# Reshaping a nanobody against a beta-lactamase-like protein

The surface this nanobody covers is made mostly of loops, with a few helical residues, and it mixes charged side chains with aromatic rings and accessible backbone. It belongs to a beta-lactamase-like protein from Pseudomonadota, and the sequence used may be one domain of it.

Target sequence: MERLLVTHGHVDHVGAVATLQRRLGLPVEGPHQDDAFWIEAVADQARHFGLDEGEPFTPTRWLVHGDTVTVGEETLDVLHCPGHTPGHVVYFSPSRRLALVGDVLFRGSVGRTDFPRSNHAQLLASIRDRLMPLGDDVAFIPGHGPGSTLGEERASNPFLGPHF

Starting nanobody: DVQLVESGGGLVQPGGSLRLSCAASGFTISDYDMGWFRQAPGKEREFIGGIFVLSGSTYYAVSVKGRFTISRDNSKNTLYLQMNSLRPEDTAVYYCAAGKPSPSGGLGDFDYWGQGTLVTVSS

All structures here are computed, as is every verdict on whether a swap helps, harms or maintains binding; nothing is measured. Numbering is sequential along each chain and follows no antibody scheme.

In the starting model, binder Asp33 in CDR1 forms a salt bridge with target Arg112, and CDR2 lies against the same target loop. CDR3 reaches target Asp12, Val110 and His144, while the framework rests on target Pro158 and Phe159. Each step modifies the baseline, meaning the best design so far.

## Step 1: Tyrosine in place of Phe52, threonine in place of Gly108

Binder Phe52 in CDR2 rests against target Arg112, and binder Gly108 in CDR3 grazes target Ser109. The pair brings a predicted gain and becomes the baseline.

Tyr52 now contacts target Asp114 as well as Arg112, and binder Ser55 hydrogen-bonds to that aspartate. Thr108 only brushes target Arg107. Wider coverage of the loop may outweigh the lost salt bridges of binder Asp33 and Glu44, though neither swap can be credited alone.

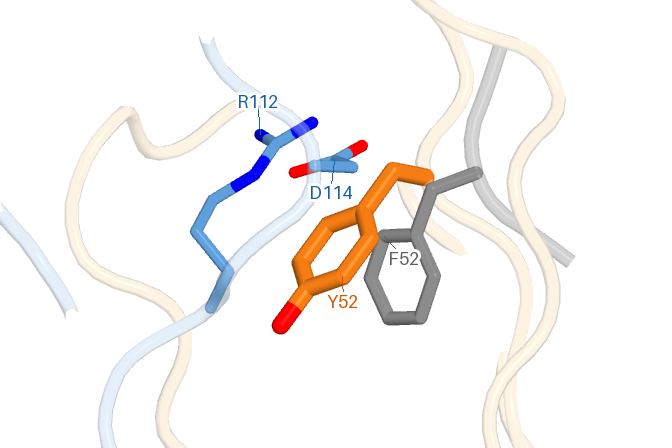
Tyrosine in place of Phe52 beside target Arg112 and Asp114, with the old side chain gray, the new one orange and target residues blue. These views use one predicted model apiece and draw its polar contacts as dashes; a bond that most other predictions lack is treated as absent in the text.

## Step 2: Proline in place of Tyr52, phenylalanine in place of Gly105

Binder Tyr52 lies against target Arg112 and Asp114, while binder Gly105 in CDR3 lightly touches target Phe106 and Arg112. The result is a predicted loss, so the baseline stays.

No reliable pose emerges. Proline may distort CDR2, or the phenyl ring may crowd CDR3.

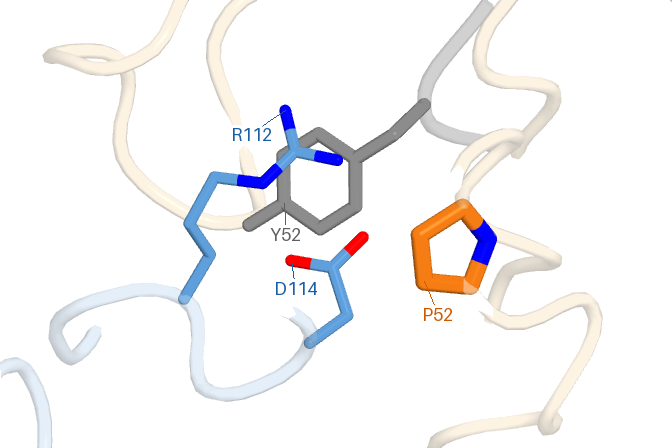
Proline in place of Tyr52, with target Arg112 and Asp114.

## Step 3: Aspartate in place of Tyr52, histidine in place of Ser104

Binder Tyr52 covers target Arg112 and Asp114, and binder Ser104 in CDR3 hydrogen-bonds to target Asp12, Asp103 and His144. A large predicted loss follows, and both swaps are dropped.

The complex cannot be modelled with confidence. Plausibly the new aspartate repels target Asp114, or histidine cannot fit the polar site that serine occupies.

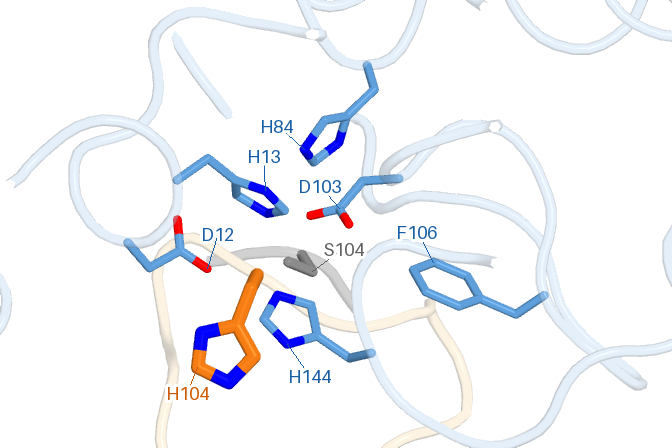
Histidine in place of Ser104, among target residues including Asp12, Asp103 and His144.

## Step 4: Leucine in place of Tyr52, alanine in place of Gly105

Binder Tyr52 sits on target Arg112 and Asp114; binder Gly105 skims target Phe106 and Arg112. Predicted binding is essentially unchanged, and the baseline stands.

Leu52 retains the contact with target Asp114, and Ala105 just reaches target Arg112. Binder Asp33 recovers its salt bridge while binder Ser55 loses its hydrogen bond, so the changes may cancel.

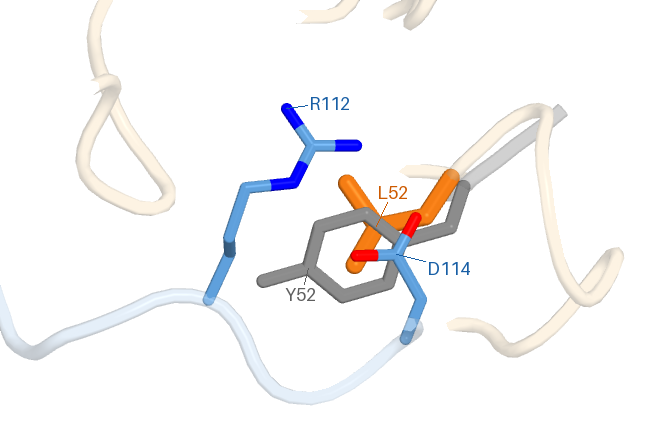
Leucine in place of Tyr52 near target Arg112 and Asp114, with the old binder laid onto the new pose.

## Step 5: Arginine in place of Gly99, alanine in place of Leu107

In the binder's CDR3, Gly99 has no stable target contact and Leu107 only grazes target Ser109. Together the swaps give a predicted gain, and both are carried forward.

Ala107 makes a backbone-to-backbone hydrogen bond with target Val110 and nestles against that residue and target Phe159. Binder Asp33 regains its salt bridge. The smaller side chain may let CDR3 settle closer, although leucine made the same backbone bond in the starting design. Arg99 puts a like charge near target Arg112, and its contribution is unclear.

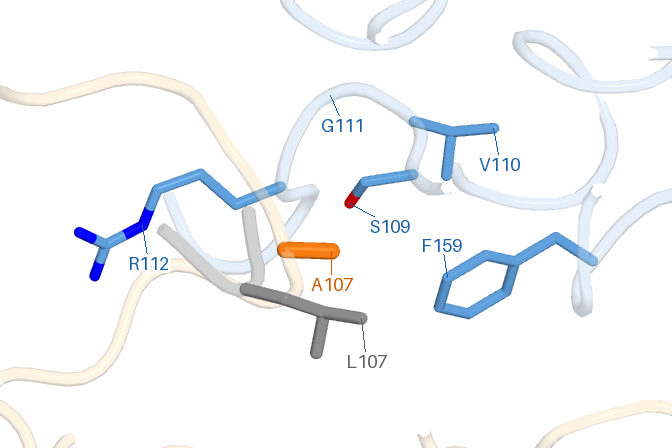
Alanine in place of Leu107 near target Ser109, Val110 and Phe159, with the old binder laid onto the new pose.

## Step 6: Threonine in place of Ser102

Binder Ser102 in CDR3 makes a backbone hydrogen bond to target Arg112. This swap produces a predicted loss and is set aside.

Thr102 lacks that bond and only brushes target Phe49, Arg112 and Phe115. Branching next to the backbone probably suits this part of the loop poorly.

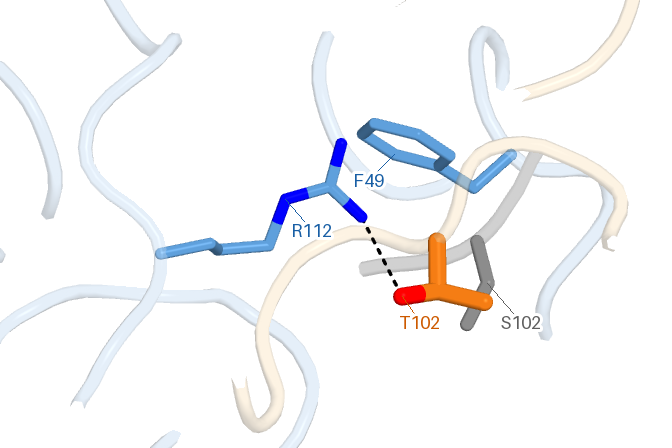
Threonine in place of Ser102, with target Phe49 and Arg112.

## Step 7: Tyrosines in place of Ser104 and Gly105

Both binder residues hydrogen-bond to target Arg112 through their backbones, and Ser104 also bonds to target His144. The predicted loss is large, and the baseline holds.

The pose shifts. Tyr104 reaches target Asp12, Leu51 and His144, but both bonds to Arg112 vanish, as does the salt bridge from binder Asp33. Two rings seem too bulky for a turn that wraps the arginine.

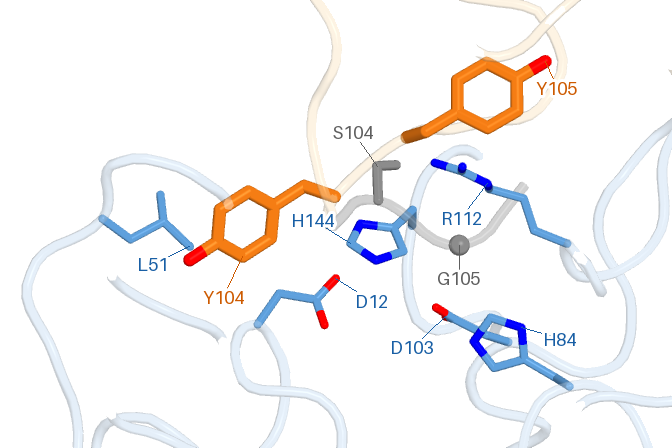
Tyrosines in place of Ser104 and Gly105, with target residues including Asp12, Leu51, Arg112 and His144.

## Step 8: Arginine in place of Ser55, threonine in place of Gly105

Binder Ser55 in CDR2 lightly touches target Asp114, while binder Gly105 bonds backbone to backbone with target Arg112. The pair is rejected with a large predicted loss.

There is no trustworthy pose to inspect. Arginine could in principle pair with the aspartate, but its bulk, or threonine straining the glycine turn, may override any benefit.

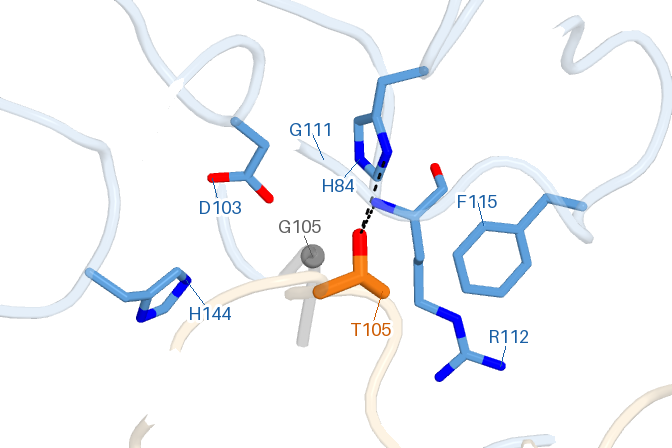
Threonine in place of Gly105, with target residues including Asp103, Arg112 and His144.

## Step 9: Isoleucine in place of Ser102

Binder Ser102 meets target Arg112 through a backbone hydrogen bond. Isoleucine causes a large predicted loss, so serine stays.

The bond survives, but binder Ala107 loses its packing against target Val110, and binder Val62 leaves target Leu160. As with threonine, a branched side chain may disturb the loop, here with effects farther away.

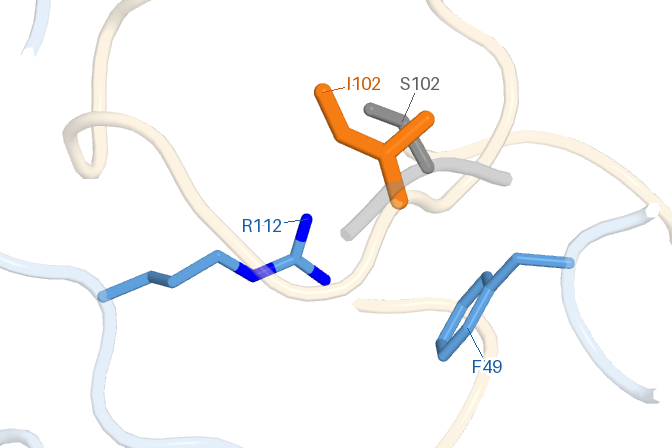
Isoleucine in place of Ser102, with target Phe49 and Arg112.

## Step 10: Tyrosine in place of Arg99, serine in place of Pro101

Binder Arg99 sits near target Arg112, and binder Pro101, also in CDR3, skims target Phe49. The outcome is a large predicted loss, and neither swap is kept.

Neither new residue holds a target contact. Binder Ser102 loses its bond to Arg112, and binder Val62 parts from target Phe159 and Leu160. One or both original residues may support the shape of CDR3.

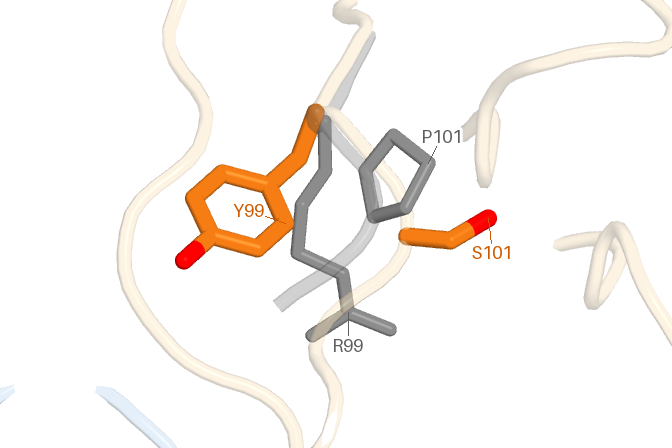
Tyrosine in place of Arg99 and serine in place of Pro101, with the old binder laid onto the new pose.

## Step 11: Isoleucine in place of Tyr59, phenylalanine in place of Gly105

Binder Tyr59 in CDR2 leans on target Phe159, and binder Gly105 bonds to the backbone of target Arg112. A large predicted loss leaves the baseline in place.

Ile59 still meets Phe159, but Phe105 finds no lasting contact, the pose moves and binder Asp33 loses its salt bridge. Bulk at position 105 is the likelier cause, though it is not tested alone.

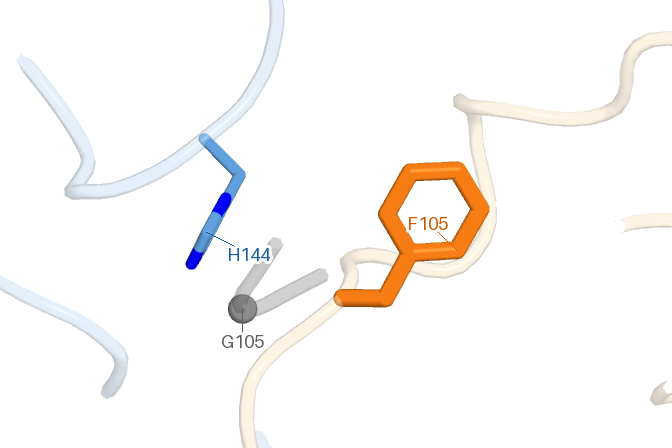
Phenylalanine in place of Gly105 near target His144, with the old binder laid onto the new pose.

## Step 12: Phenylalanine in place of Ile29

Binder Ile29 in CDR1 makes no persistent contact with the target. The swap yields a predicted gain and joins the baseline.

Phe29 also stays off the target, yet binder Leu54 and Ser55 now press against target Asp114. The ring may adjust CDR2 through packing within the nanobody; direct contacts do not explain the result.

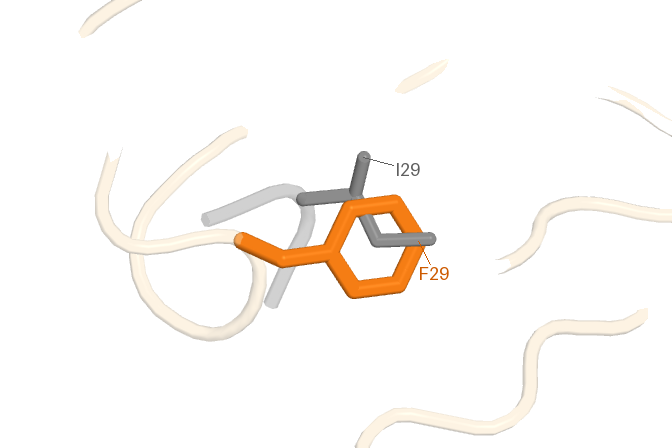
Phenylalanine in place of Ile29, with no target residue close enough to draw.

## Step 13: Threonine in place of Ser102, proline in place of Gly106

Binder Ser102 bonds to target Arg112, while binder Gly106 in CDR3 brushes target Phe106, Ser109, Val110, Arg112 and His144. Predicted binding holds about level, and the pair is not adopted.

Thr102 again lacks the backbone bond, but Pro106 rests on target Phe106 and binder Ser104 gains a hydrogen bond to target Asp12. Since threonine alone was unfavorable on the previous baseline, proline may be compensating.

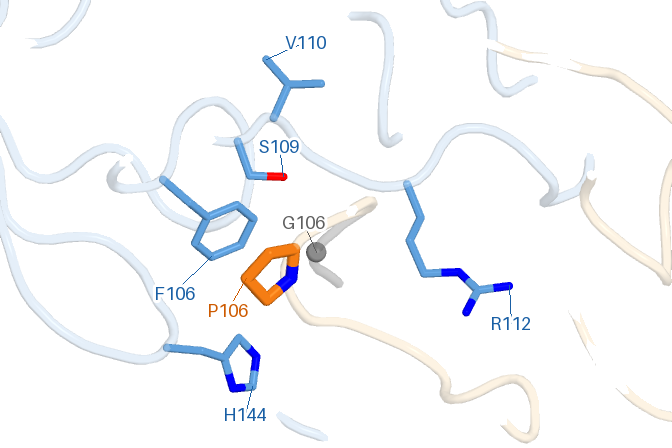
Proline in place of Gly106, with target Phe106, Ser109, Val110, Arg112 and His144.

## Step 14: Lysine in place of Tyr52

Binder Tyr52 covers target Arg112 and Asp114 and, in this baseline, hydrogen-bonds to the backbone of target Thr113. Lysine gives a predicted loss, so tyrosine remains.

Lys52 still touches Arg112 but brings a positive charge beside it. The pose shifts and binder Asp33 loses its salt bridge. Repulsion and the missing tyrosine contacts probably both matter.

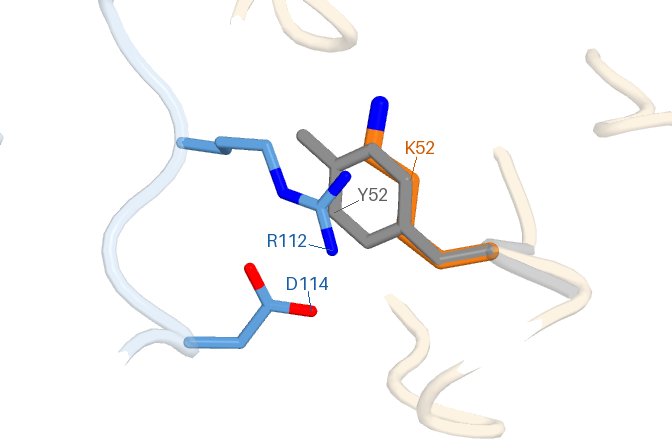
Lysine in place of Tyr52 near target Arg112 and Asp114, with the old binder laid onto the new pose.

## Step 15: Isoleucine in place of Tyr52, glutamate in place of Gly105

Binder Tyr52 engages target Arg112 through Asp114, and binder Gly105 bonds to that arginine's backbone. The swaps lead to a large predicted loss and are discarded.

The pose is too uncertain to read. Leucine and alanine were tolerated here earlier, so suspicion falls on isoleucine's branching or on glutamate's size and charge near target Asp103.

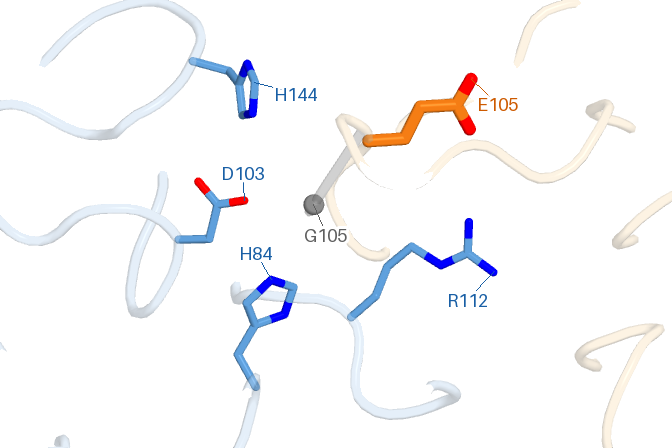
Glutamate in place of Gly105, with target His84, Asp103, Arg112 and His144.

## Step 16: Arginine in place of Leu54, tryptophan in place of Ala107

Binder Leu54 in CDR2 contacts target Asp114 and Phe115; binder Ala107 lies against target Val110 and Phe159. This step ends in a predicted loss and is not kept.

Arg54 hydrogen-bonds to target His48. Trp107 keeps Phe159 but trades the backbone bond with Val110 for one to target Ser109, and the salt bridge of binder Asp33 breaks. The larger residues may displace the loops from their closer fit.

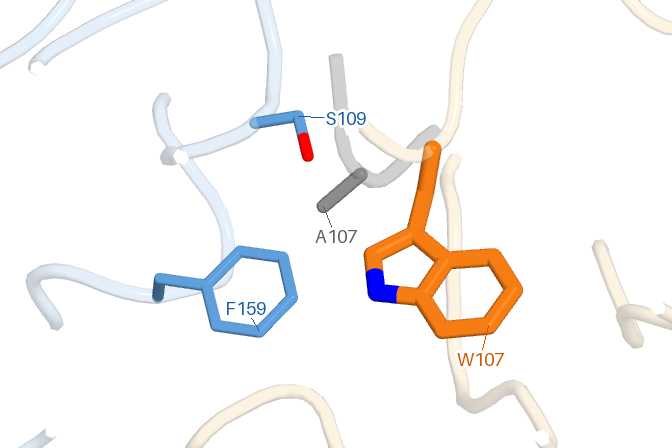
Tryptophan in place of Ala107 near target Ser109 and Phe159, with the old binder laid onto the new pose.

## Step 17: Tyrosine in place of Asp33

Binder Asp33 pairs with target Arg112 while lying near the like-charged target Asp114. Replacing it brings a large predicted loss, so aspartate is retained.

No dependable pose results. The carboxylate probably helps anchor the arginine, but an earlier baseline managed without that bridge, so tyrosine's bulk may also count.

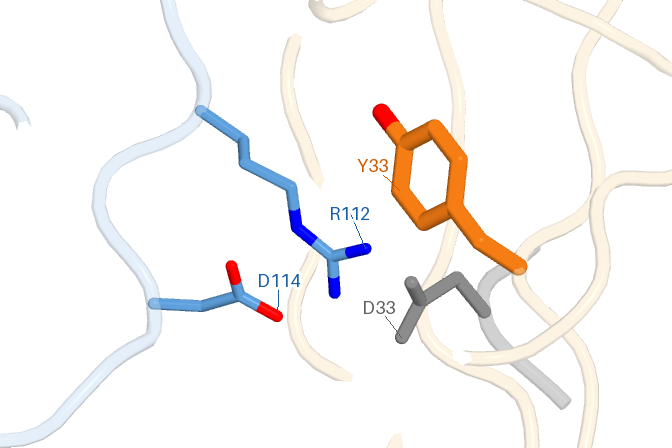
Tyrosine in place of Asp33, with target Arg112 and Asp114.

## Step 18: Histidine in place of Tyr52, phenylalanine in place of Ser102

Binder Tyr52 spans target Arg112 through Asp114, and binder Ser102 bonds to the same arginine. The pair shows a large predicted loss and is dropped.

The nanobody cannot be placed with confidence. Crowding at position 102 would fit the threonine and isoleucine results, although histidine may contribute.

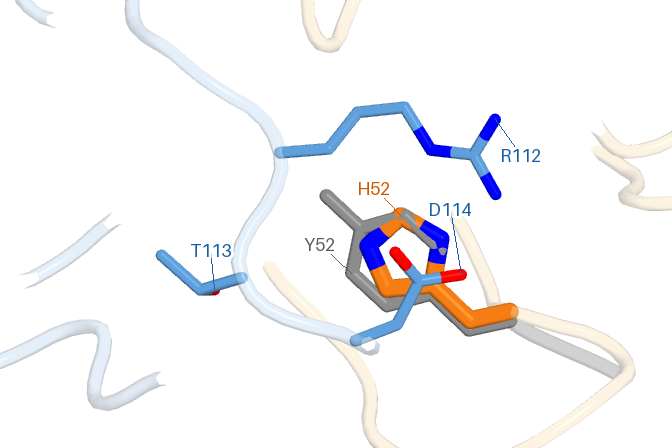
Histidine in place of Tyr52, with target Arg112, Thr113 and Asp114.

## The resulting design

The best design is the baseline from step 12, with a confidently modelled interface and a large predicted gain over the start. It carries Phe29, Tyr52, Arg99, Ala107 and Thr108.

Final nanobody: DVQLVESGGGLVQPGGSLRLSCAASGFTFSDYDMGWFRQAPGKEREFIGGIYVLSGSTYYAVSVKGRFTISRDNSKNTLYLQMNSLRPEDTAVYYCAARKPSPSGGATDFDYWGQGTLVTVSS

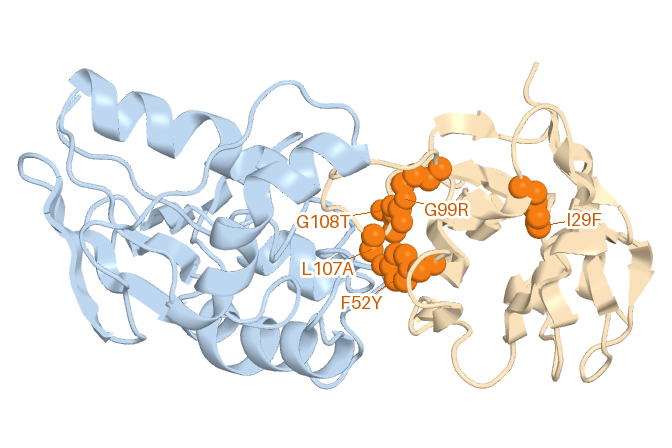
The whole final complex, with the target pale blue, the binder pale orange and side chains that differ from the start as orange spheres.

## What this target wants from a binder

The predictions favor a binder that surrounds target Arg112. Binder Asp33 supplies the opposite charge, Tyr52 lays a ring against it while bonding to target Thr113, and binder Ser102, Ser104 and Gly105 hold it through backbone hydrogen bonds. Small side chains appear to suit that CDR3 turn best.

A second patch centers on target Phe159, which meets nonpolar and aromatic side chains from binder Phe47, Tyr59, Val62 and Ala107. Backbone bonds tie binder Val62 to target Pro158 and binder Ala107 to target Val110, while the small polar binder Thr108 hydrogen-bonds to target Ser109. Away from the interface, phenylalanine is favored at binder position 29, the only retained swap tested alone.

The predictions argue against tyrosine at binder position 33, lysine at 52, and branched or bulky residues at 102. From paired swaps only, they also discourage rings at 104, anything larger than alanine at 105, enlarging 54 and 107 together, and replacing both Arg99 and Pro101. Overall, they favor compact CDR3 side chains at the contact surface that let the binder's backbone reach the target.